Substitutions in a minibinder against pyridoxamine 5'-phosphate oxidase

The target, pyridoxamine 5'-phosphate oxidase from Thalassospira: MSETAPSSSALRQMLRRAARGVLATIAHDHKQLGDGWPTASMVVPACDIDGSPILLISELADHTHHIMADNRVSLVVTEADLITSPAPDAAIQTDTARLTVFGEANRVTTPEVLNRVRQRYLQAHPDAAQYAGFADFGFYRINVAAIYWVGGFGKQRRLSGDKFIPVDVTALTEGHDGIVSHMNADHLDALRDIVGHYTKADANGGWQMQSIDCDGMVLTSDASDIAPLRIDFPRPIMTPGDARDILVEMCKISRA

The starting binder, 64 residues long: MLKLVKKVRTHSEVPGKIYELEKFEDDDGNYALKVTDSDGNVEFYEIVNLDEQLPSILLEFFKK

Co-folded model of the target and the binder:
Amino acid sequence: MSETAPSSSALRQMLRRAARGVLATIAHDHKQLGDGWPTASMVVPACDIDGSPILLISELADHTHHIMADNRVSLVVTEADLITSPAPDAAIQTDTARLTVFGEANRVTTPEVLNRVRQRYLQAHPDAAQYAGFADFGFYRINVAAIYWVGGFGKQRRLSGDKFIPVDVTALTEGHDGIVSHMNADHLDALRDIVGHYTKADANGGWQMQSIDCDGMVLTSDASDIAPLRIDFPRPIMTPGDARDILVEMCKISRA
Amino acid sequence: MLKLVKKVRTHSEVPGKIYELEKFEDDDGNYALKVTDSDGNVEFYEIVNLDEQLPSILLEFFKK
Repeated sequence: MSETAPSSSALRQMLRRAARGVLATIAHDHKQLGDGWPTASMVVPACDIDGSPILLISELADHTHHIMADNRVSLVVTEADLITSPAPDAAIQTDTARLTVFGEANRVTTPEVLNRVRQRYLQAHPDAAQYAGFADFGFYRINVAAIYWVGGFGKQRRLSGDKFIPVDVTALTEGHDGIVSHMNADHLDALRDIVGHYTKADANGGWQMQSIDCDGMVLTSDASDIAPLRIDFPRPIMTPGDARDILVEMCKISRA
Repeated sequence: MLKLVKKVRTHSEVPGKIYELEKFEDDDGNYALKVTDSDGNVEFYEIVNLDEQLPSILLEFFKK
């Protein structure tokens, strides 16, 4: 029974949906503490096609200075929740799901990788376009070593990085733009039907595919006041052929 | 007493505005940030958390 322990894809999808996280870094040259103390800061992450976290951080920030000295980090994300204060006689609940990602944060310098992570980060966080080009900001990608998930009472899962991150999404990565273009040129009716079946959004919102990854896709509306919509795949994909098959499947279900 | 500890001169790749960011530190390790652009706009932000607030500070400055 796997319903009590989420799949690796479900855990990556939690990370992909996170609006913010807490980044733990190893202190270096800290004025009060010197070296080696754990420190924590809020960050705004995005995800690469395989689910690996992407950060955009400045040389002026302490956490960047720490990473440059020792790049081991952890990143904690929680389910977005506002636990409404219970009535005065109710106990505070601590069952919000949490995911901790452990890894090494590395600055992205390879041009093709940089173009991809920049695009994905800015699609997730469009306001960052105003400062992402500043020389003091850099994109960092976390090479995931392990994860730990806690899902409430009695539910937990640990995975090594090679079980959390898919082994090879190279074909999907190389085919990404072709998939997006094809769907938007020829299959907007399929995207409309998928939105109507798999979400509560208005199917007639003029939806186009913005991006695809191994776990799902992000759609944008032609209406300026409608936020992008993430639709999760029922299983992970690795290739453009997998993407075709899963989108055909989802469309058939939506039209049944 | 605030001491200048780092200065970054940078420019937007689109469009060509030049910015100067000056990080200051007091004796306790608290930071201040001075932002200057090529049009003569200047702001000084005291007691800033540069890990968390730099993006929001820059976005607010850009509205000028």

The target's site combines nonpolar and aromatic side chains (Leu60, Tyr131, Phe134, Phe137) with charged ones (Lys31, Glu59, Asp62, Asp136). All structures and binding effects here are computed and would need testing by experiment. Each mutant is made from the template, meaning the best design so far.

1. In the binder's helix, Leu54 rests against target Leu60 and Phe137, and Phe62 against target Gln130, Tyr131 and Phe134. Is predicted binding tighter, looser or the same with Leu54→Phe and Phe62→Glu? Result: Much looser, so the starting design remains the template. No reliable bound arrangement emerges. Extra bulk at 54 or a charge beside aromatic rings could be responsible.

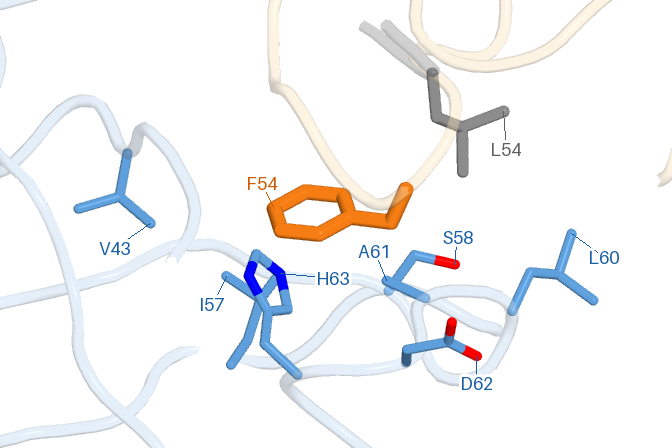
Leu54→Phe, with the mutant overlaid on the template's pose, shows the old side chain in gray, the new in orange and target residues, including Leu60 and Asp62, in blue. Throughout, dashed lines are the polar contacts of just the one model drawn; some don't hold up in repeat predictions, and the text doesn't count them.

2. The backbone of binder loop residue Asp28 hydrogen-bonds to target Gln32, while Leu54 meets target Leu60 and Phe137. Would Asp28→Pro with Leu54→Met likely compromise the binder's hold? Result: Yes, severely in the prediction, and both are dropped. The binder cannot be placed with confidence. Proline may distort the loop, or flexible methionine may fit less snugly than leucine.

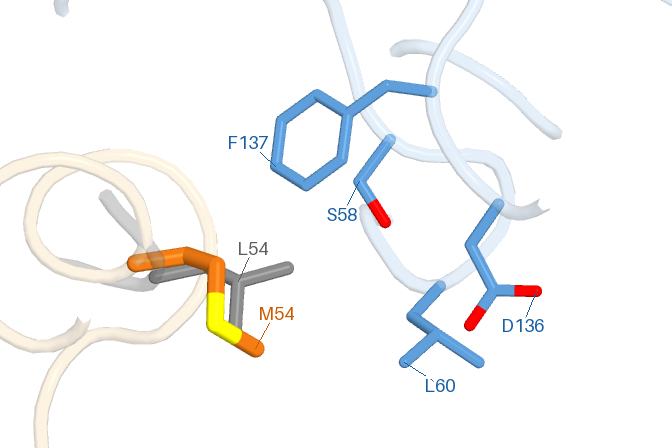
Leu54→Met is shown with target Ser58, Leu60, Asp136 and Phe137.

3. His11, on the binder's first strand, only grazes target Gly133. Is the His11→Tyr mutant expected to bind more tightly than the template? Result: Yes, and it becomes the template. Tyrosine makes the same marginal contact, so the contacts do not explain the gain.

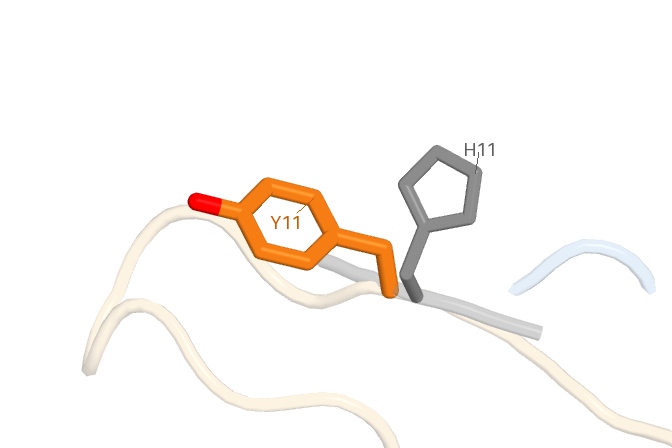
His11→Tyr is shown with no target residue near enough to draw.

4. Binder Phe62 lies against target Gln130, Tyr131 and Phe134. What's the verdict on Phe62→Asn? Result: Unfavourable, with weaker predicted binding, so phenylalanine stays. Asparagine merely brushes target Gln130, although binder Lys6 gains packing against target Glu59. A small polar amide probably cannot replace the nonpolar surface that covers the two target rings.

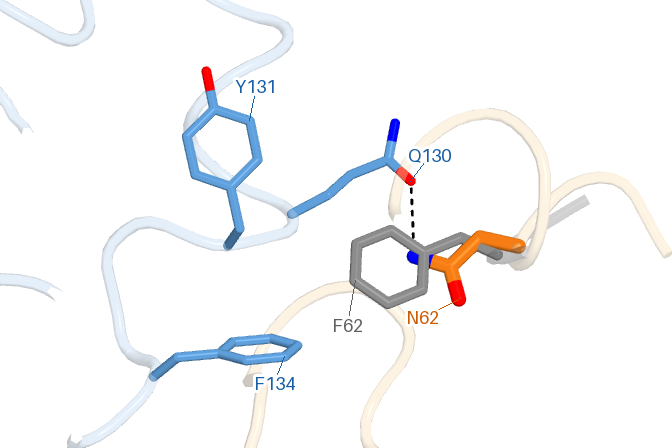
Phe62→Asn is shown with target Gln130, Tyr131 and Phe134.

5. Lys23, on the binder's second strand, leans on target Leu60 and hydrogen-bonds to its backbone. Is complex formation predicted to be favoured or disfavoured by Lys23→Val? Result: Strongly disfavoured, and the template stands. Valine still touches Leu60, but its side chain cannot hydrogen-bond. Binder Lys6 picks up a bond to that backbone while losing its salt bridge to target Glu59, and binder Asp27 loses its backbone bond to target Lys31. Position 23 seems to need lysine's reach and polar tip.

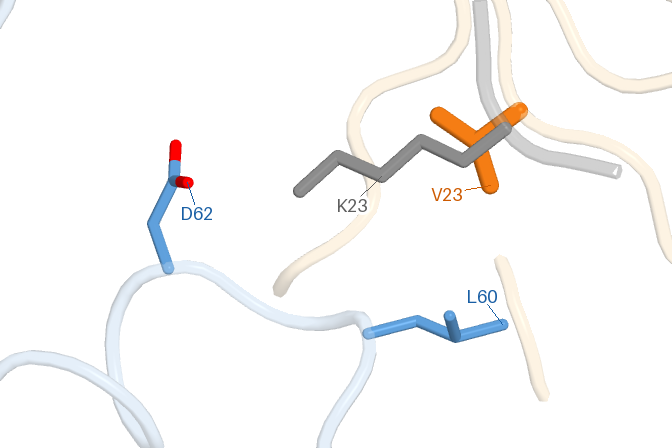
Lys23→Val is shown with target Leu60 and Asp62.

6. Binder loop residue Asp27 makes a backbone hydrogen bond to target Lys31. Is modelled binding tighter, looser or the same with Asp27→Ala? Result: About the same, and the substitution is not kept. Alanine only skims Lys31, suggesting that this bond contributes little.

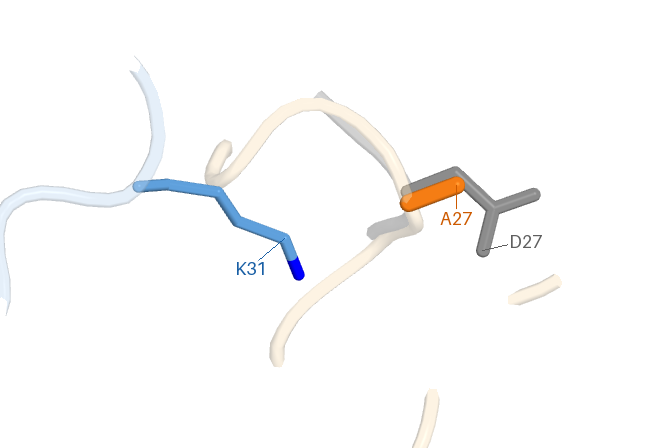
Asp27→Ala is shown with target Lys31.

7. Neither Phe44, on the binder's fourth strand, nor Ile47, in a loop, touches the target consistently. Would Phe44→Leu with Ile47→Asn likely compromise the hold? Result: Unlikely; the hold is predicted to tighten, and both enter the template. Neither new residue makes a lasting contact, but binder Lys23 gains a salt bridge to target Asp62, also seen in the starting design. The benefit may be indirect and cannot be assigned to either substitution.

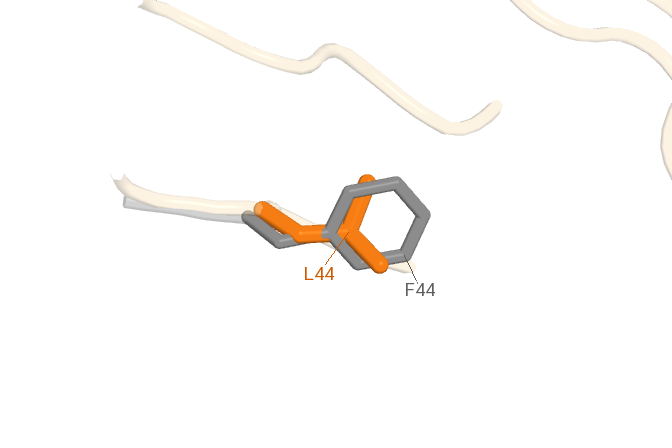
Phe44→Leu is shown with no target residue close enough to include.

8. Binder loop residue Asp51 nestles against target Ser41, Asp62 and His63, hydrogen-bonding to the backbone of the last two despite Asp62's like charge. Is the Asp51→Lys mutant expected to bind more tightly than the template? Result: No; predicted binding is far weaker, and aspartate stays. Lysine keeps those neighbours and adds target Ala61, while binder Ser12 gains a bond to the backbone of target Gln130. However, both hydrogen bonds from position 51 vanish. A carboxylate can accept bonds from backbone NH groups and lysine's amine cannot, which probably outweighs the better charge match.

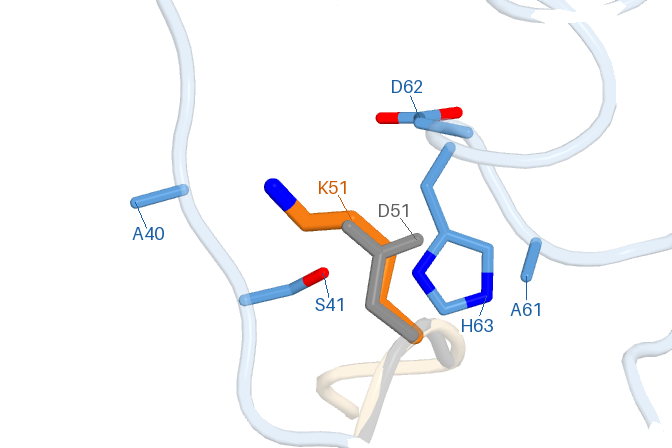
Asp51→Lys is shown with target Ser41, Ala61, Asp62 and His63.

9. On the binder's first strand, Lys6 forms a salt bridge with target Glu59 and contacts target Leu60, which Leu33 on the third strand just reaches. What's the verdict on Lys6→Arg with Leu33→Asp? Result: Very unfavourable, with much weaker computed binding; neither is kept. No dependable pose is found. Arginine preserves the charge, so an aspartate in nonpolar surroundings is a plausible cause, but the pair does not isolate it.

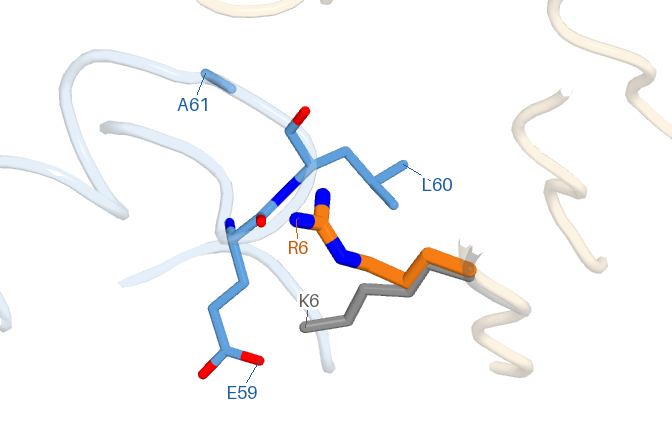
Lys6→Arg, with the mutant overlaid on the template's pose, is shown with target Glu59, Leu60 and Ala61.

10. Binder loop residue Val14 has no regular target partner, whereas Phe62 covers target Gln130, Tyr131 and Phe134. Is complex formation predicted to be favoured or disfavoured by Val14→Trp with Phe62→Ser? Result: Strongly disfavoured, leaving the template unchanged. Tryptophan only brushes Gln130, and serine holds no stable contact. As with asparagine, lost packing at 62 is a likely cause, though tryptophan may contribute.

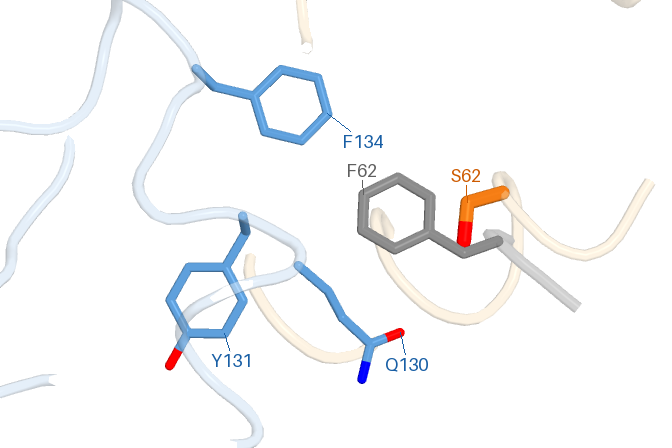
Phe62→Ser is shown with target Gln130, Tyr131 and Phe134.

11. Glu25, on the binder's second strand, pairs with target Lys31, while binder Asp51 touches target Ser41 and bonds to the backbone of target Asp62 and His63. Is predicted binding tighter, looser or the same with Glu25→Lys and Asp51→Glu? Result: Looser, so both are discarded. Lys25 loses the salt bridge. Glu51 keeps the packing and adds target Ala61, but remains near Asp62's like charge and bonds only to His63. Binder Ser12 also leaves target Phe134. Either lost polar interaction could explain the decline.

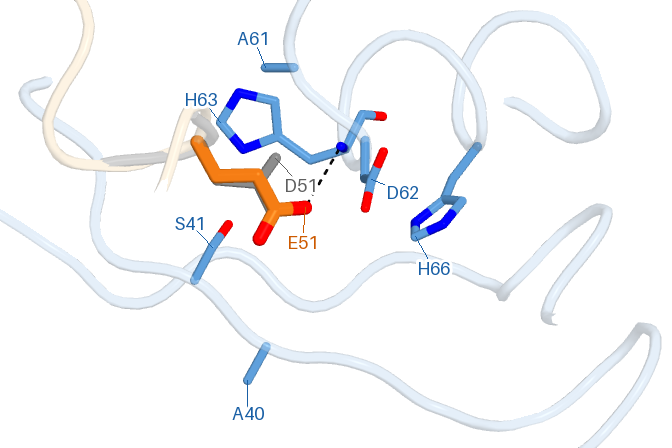
Asp51→Glu is shown with target Ser41, Ala61, Asp62 and His63.

12. On the binder's first strand, Thr10 and Ser12 both touch target Phe134, and Thr10 also meets target Ala135 and hydrogen-bonds to its backbone. Would Thr10→Tyr with Ser12→Trp likely compromise the hold? Result: Yes, the modelled hold is far weaker, and the template stands. Tyr10 lies against target Ala135 and Asp136 without the hydrogen bond, and Trp12 against target Gly133 and Phe134. Binder Val8, Leu21 and Glu25 lose their respective interactions with target Asp136, Phe134 and Lys31, suggesting that the added bulk displaces the sheet.

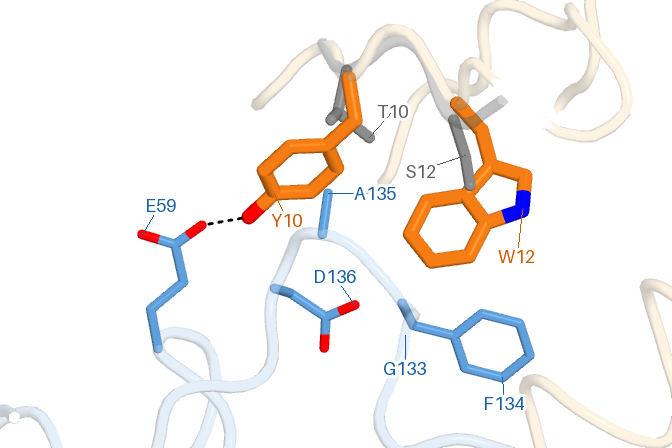
Thr10→Tyr and Ser12→Trp, with the template overlaid on the mutant's pose, are shown with target Glu59 and Gly133 through Asp136.

13. Val5, on the binder's first strand, makes no consistent target contact, while Phe62 meets target Gln130, Tyr131 and Phe134. Is the mutant with Val5→Ile and Phe62→Leu expected to bind more tightly? Result: No, predicted binding is essentially unchanged, and the template is retained. Ile5 stays out of the interface. Leu62 keeps Gln130 and Phe134 but loses Tyr131, and binder Ser12 loses Phe134. A sizeable nonpolar side chain apparently suffices at 62, even without a ring.

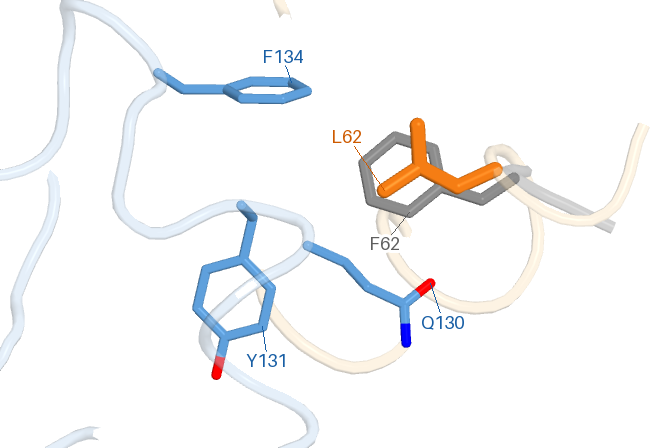
Phe62→Leu is shown with target Gln130, Tyr131 and Phe134.

14. Binder Pro15, in a loop, and Glu20, on the second strand, both lack lasting target contacts. What's the verdict on Pro15→Phe with Glu20→Ile? Result: Favourable: predicted binding improves, and both join the template. Phe15 settles against target Gln130, Ile20 gains no partner, and binder Ser12 loses target Phe134. The new packing may help, as may isoleucine's preference for strands, but their contributions cannot be separated.

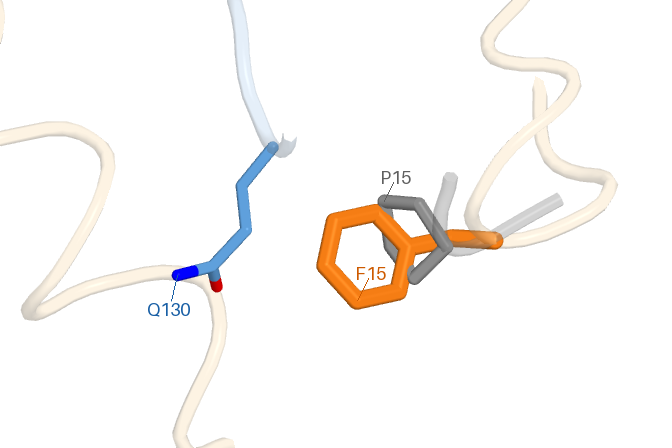
Pro15→Phe is shown with target Gln130.

15. Binder Phe15 now touches target Gln130, and Leu21, on the second strand, spans target Leu60 and Phe134. Is complex formation predicted to be favoured or disfavoured by Phe15→Thr with Leu21→Lys? Result: Disfavoured, so neither is carried forward. Thr15 loses Gln130, while Lys21 keeps both neighbours and adds a salt bridge to target Asp136. That bridge seemingly fails to repay the lost packing, the cost of a charge among nonpolar groups, or both.

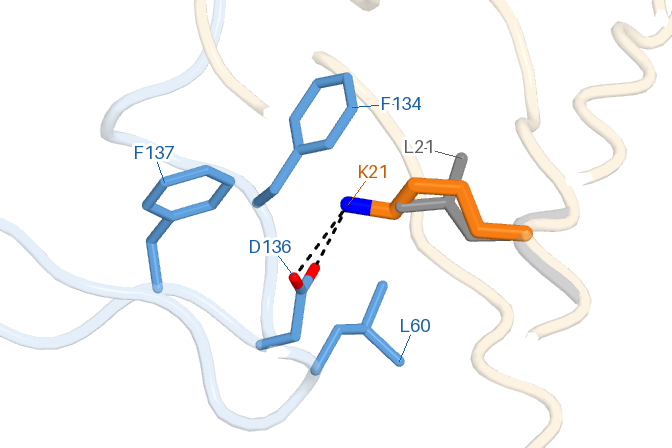
Leu21→Lys is shown with target Leu60, Phe134, Asp136 and Phe137.

16. Binder Leu21 sits against target Leu60 and Phe134. Is computed binding tighter, looser or the same with Leu21→Ile? Result: About the same, and leucine stays. Isoleucine touches the same pair, suggesting that this spot tolerates different branching in a nonpolar side chain.

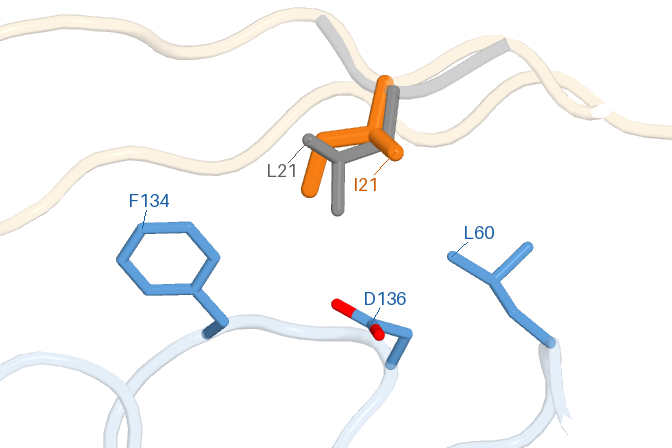
Leu21→Ile is shown with target Leu60, Phe134 and Asp136.

The best design overall, predicted to be far better than the start, carries His11→Tyr, Pro15→Phe, Glu20→Ile, Phe44→Leu and Ile47→Asn: MLKLVKKVRTYSEVFGKIYILEKFEDDDGNYALKVTDSDGNVELYENVNLDEQLPSILLEFFKK

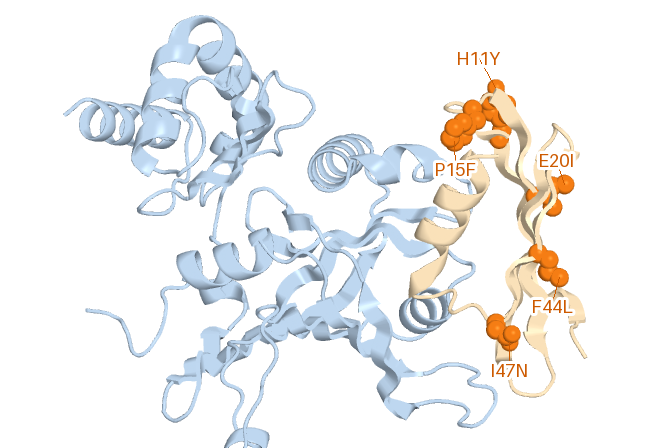
The final complex shows the target in pale blue, the binder in pale orange and the side chains that differ from the start as orange spheres.

What does this target want from a binder? The predictions favour nonpolar cover for target Leu60, Tyr131, Phe134 and Phe137, supplied by binder Leu54, Pro55, Leu58, Leu59 and Phe62 in the helix and Val8, Tyr19 and Leu21 in the sheet. Leucine appears acceptable at 62, and isoleucine at 21.

Around this patch, they favour side chains that hydrogen-bond to the target's backbone: compact Thr10, long Lys23 and acidic Asp51. Binder Lys6, Lys23 and Glu25 add salt bridges to target Glu59, Asp62 and Lys31, respectively. The predicted gains come from positions at or beyond the binder's contact edge: Tyr11 alone, Leu44 with Asn47, and Phe15 with Ile20.

The predictions argue against a small polar residue at 62, valine at 23, and lysine at 51, however attractive the opposite charge nearby looks. Paired substitutions also suggest caution, less conclusively, about replacing Leu54, putting large rings at 10 and 12, reversing the charge at 25, or introducing charge at 21 or 33.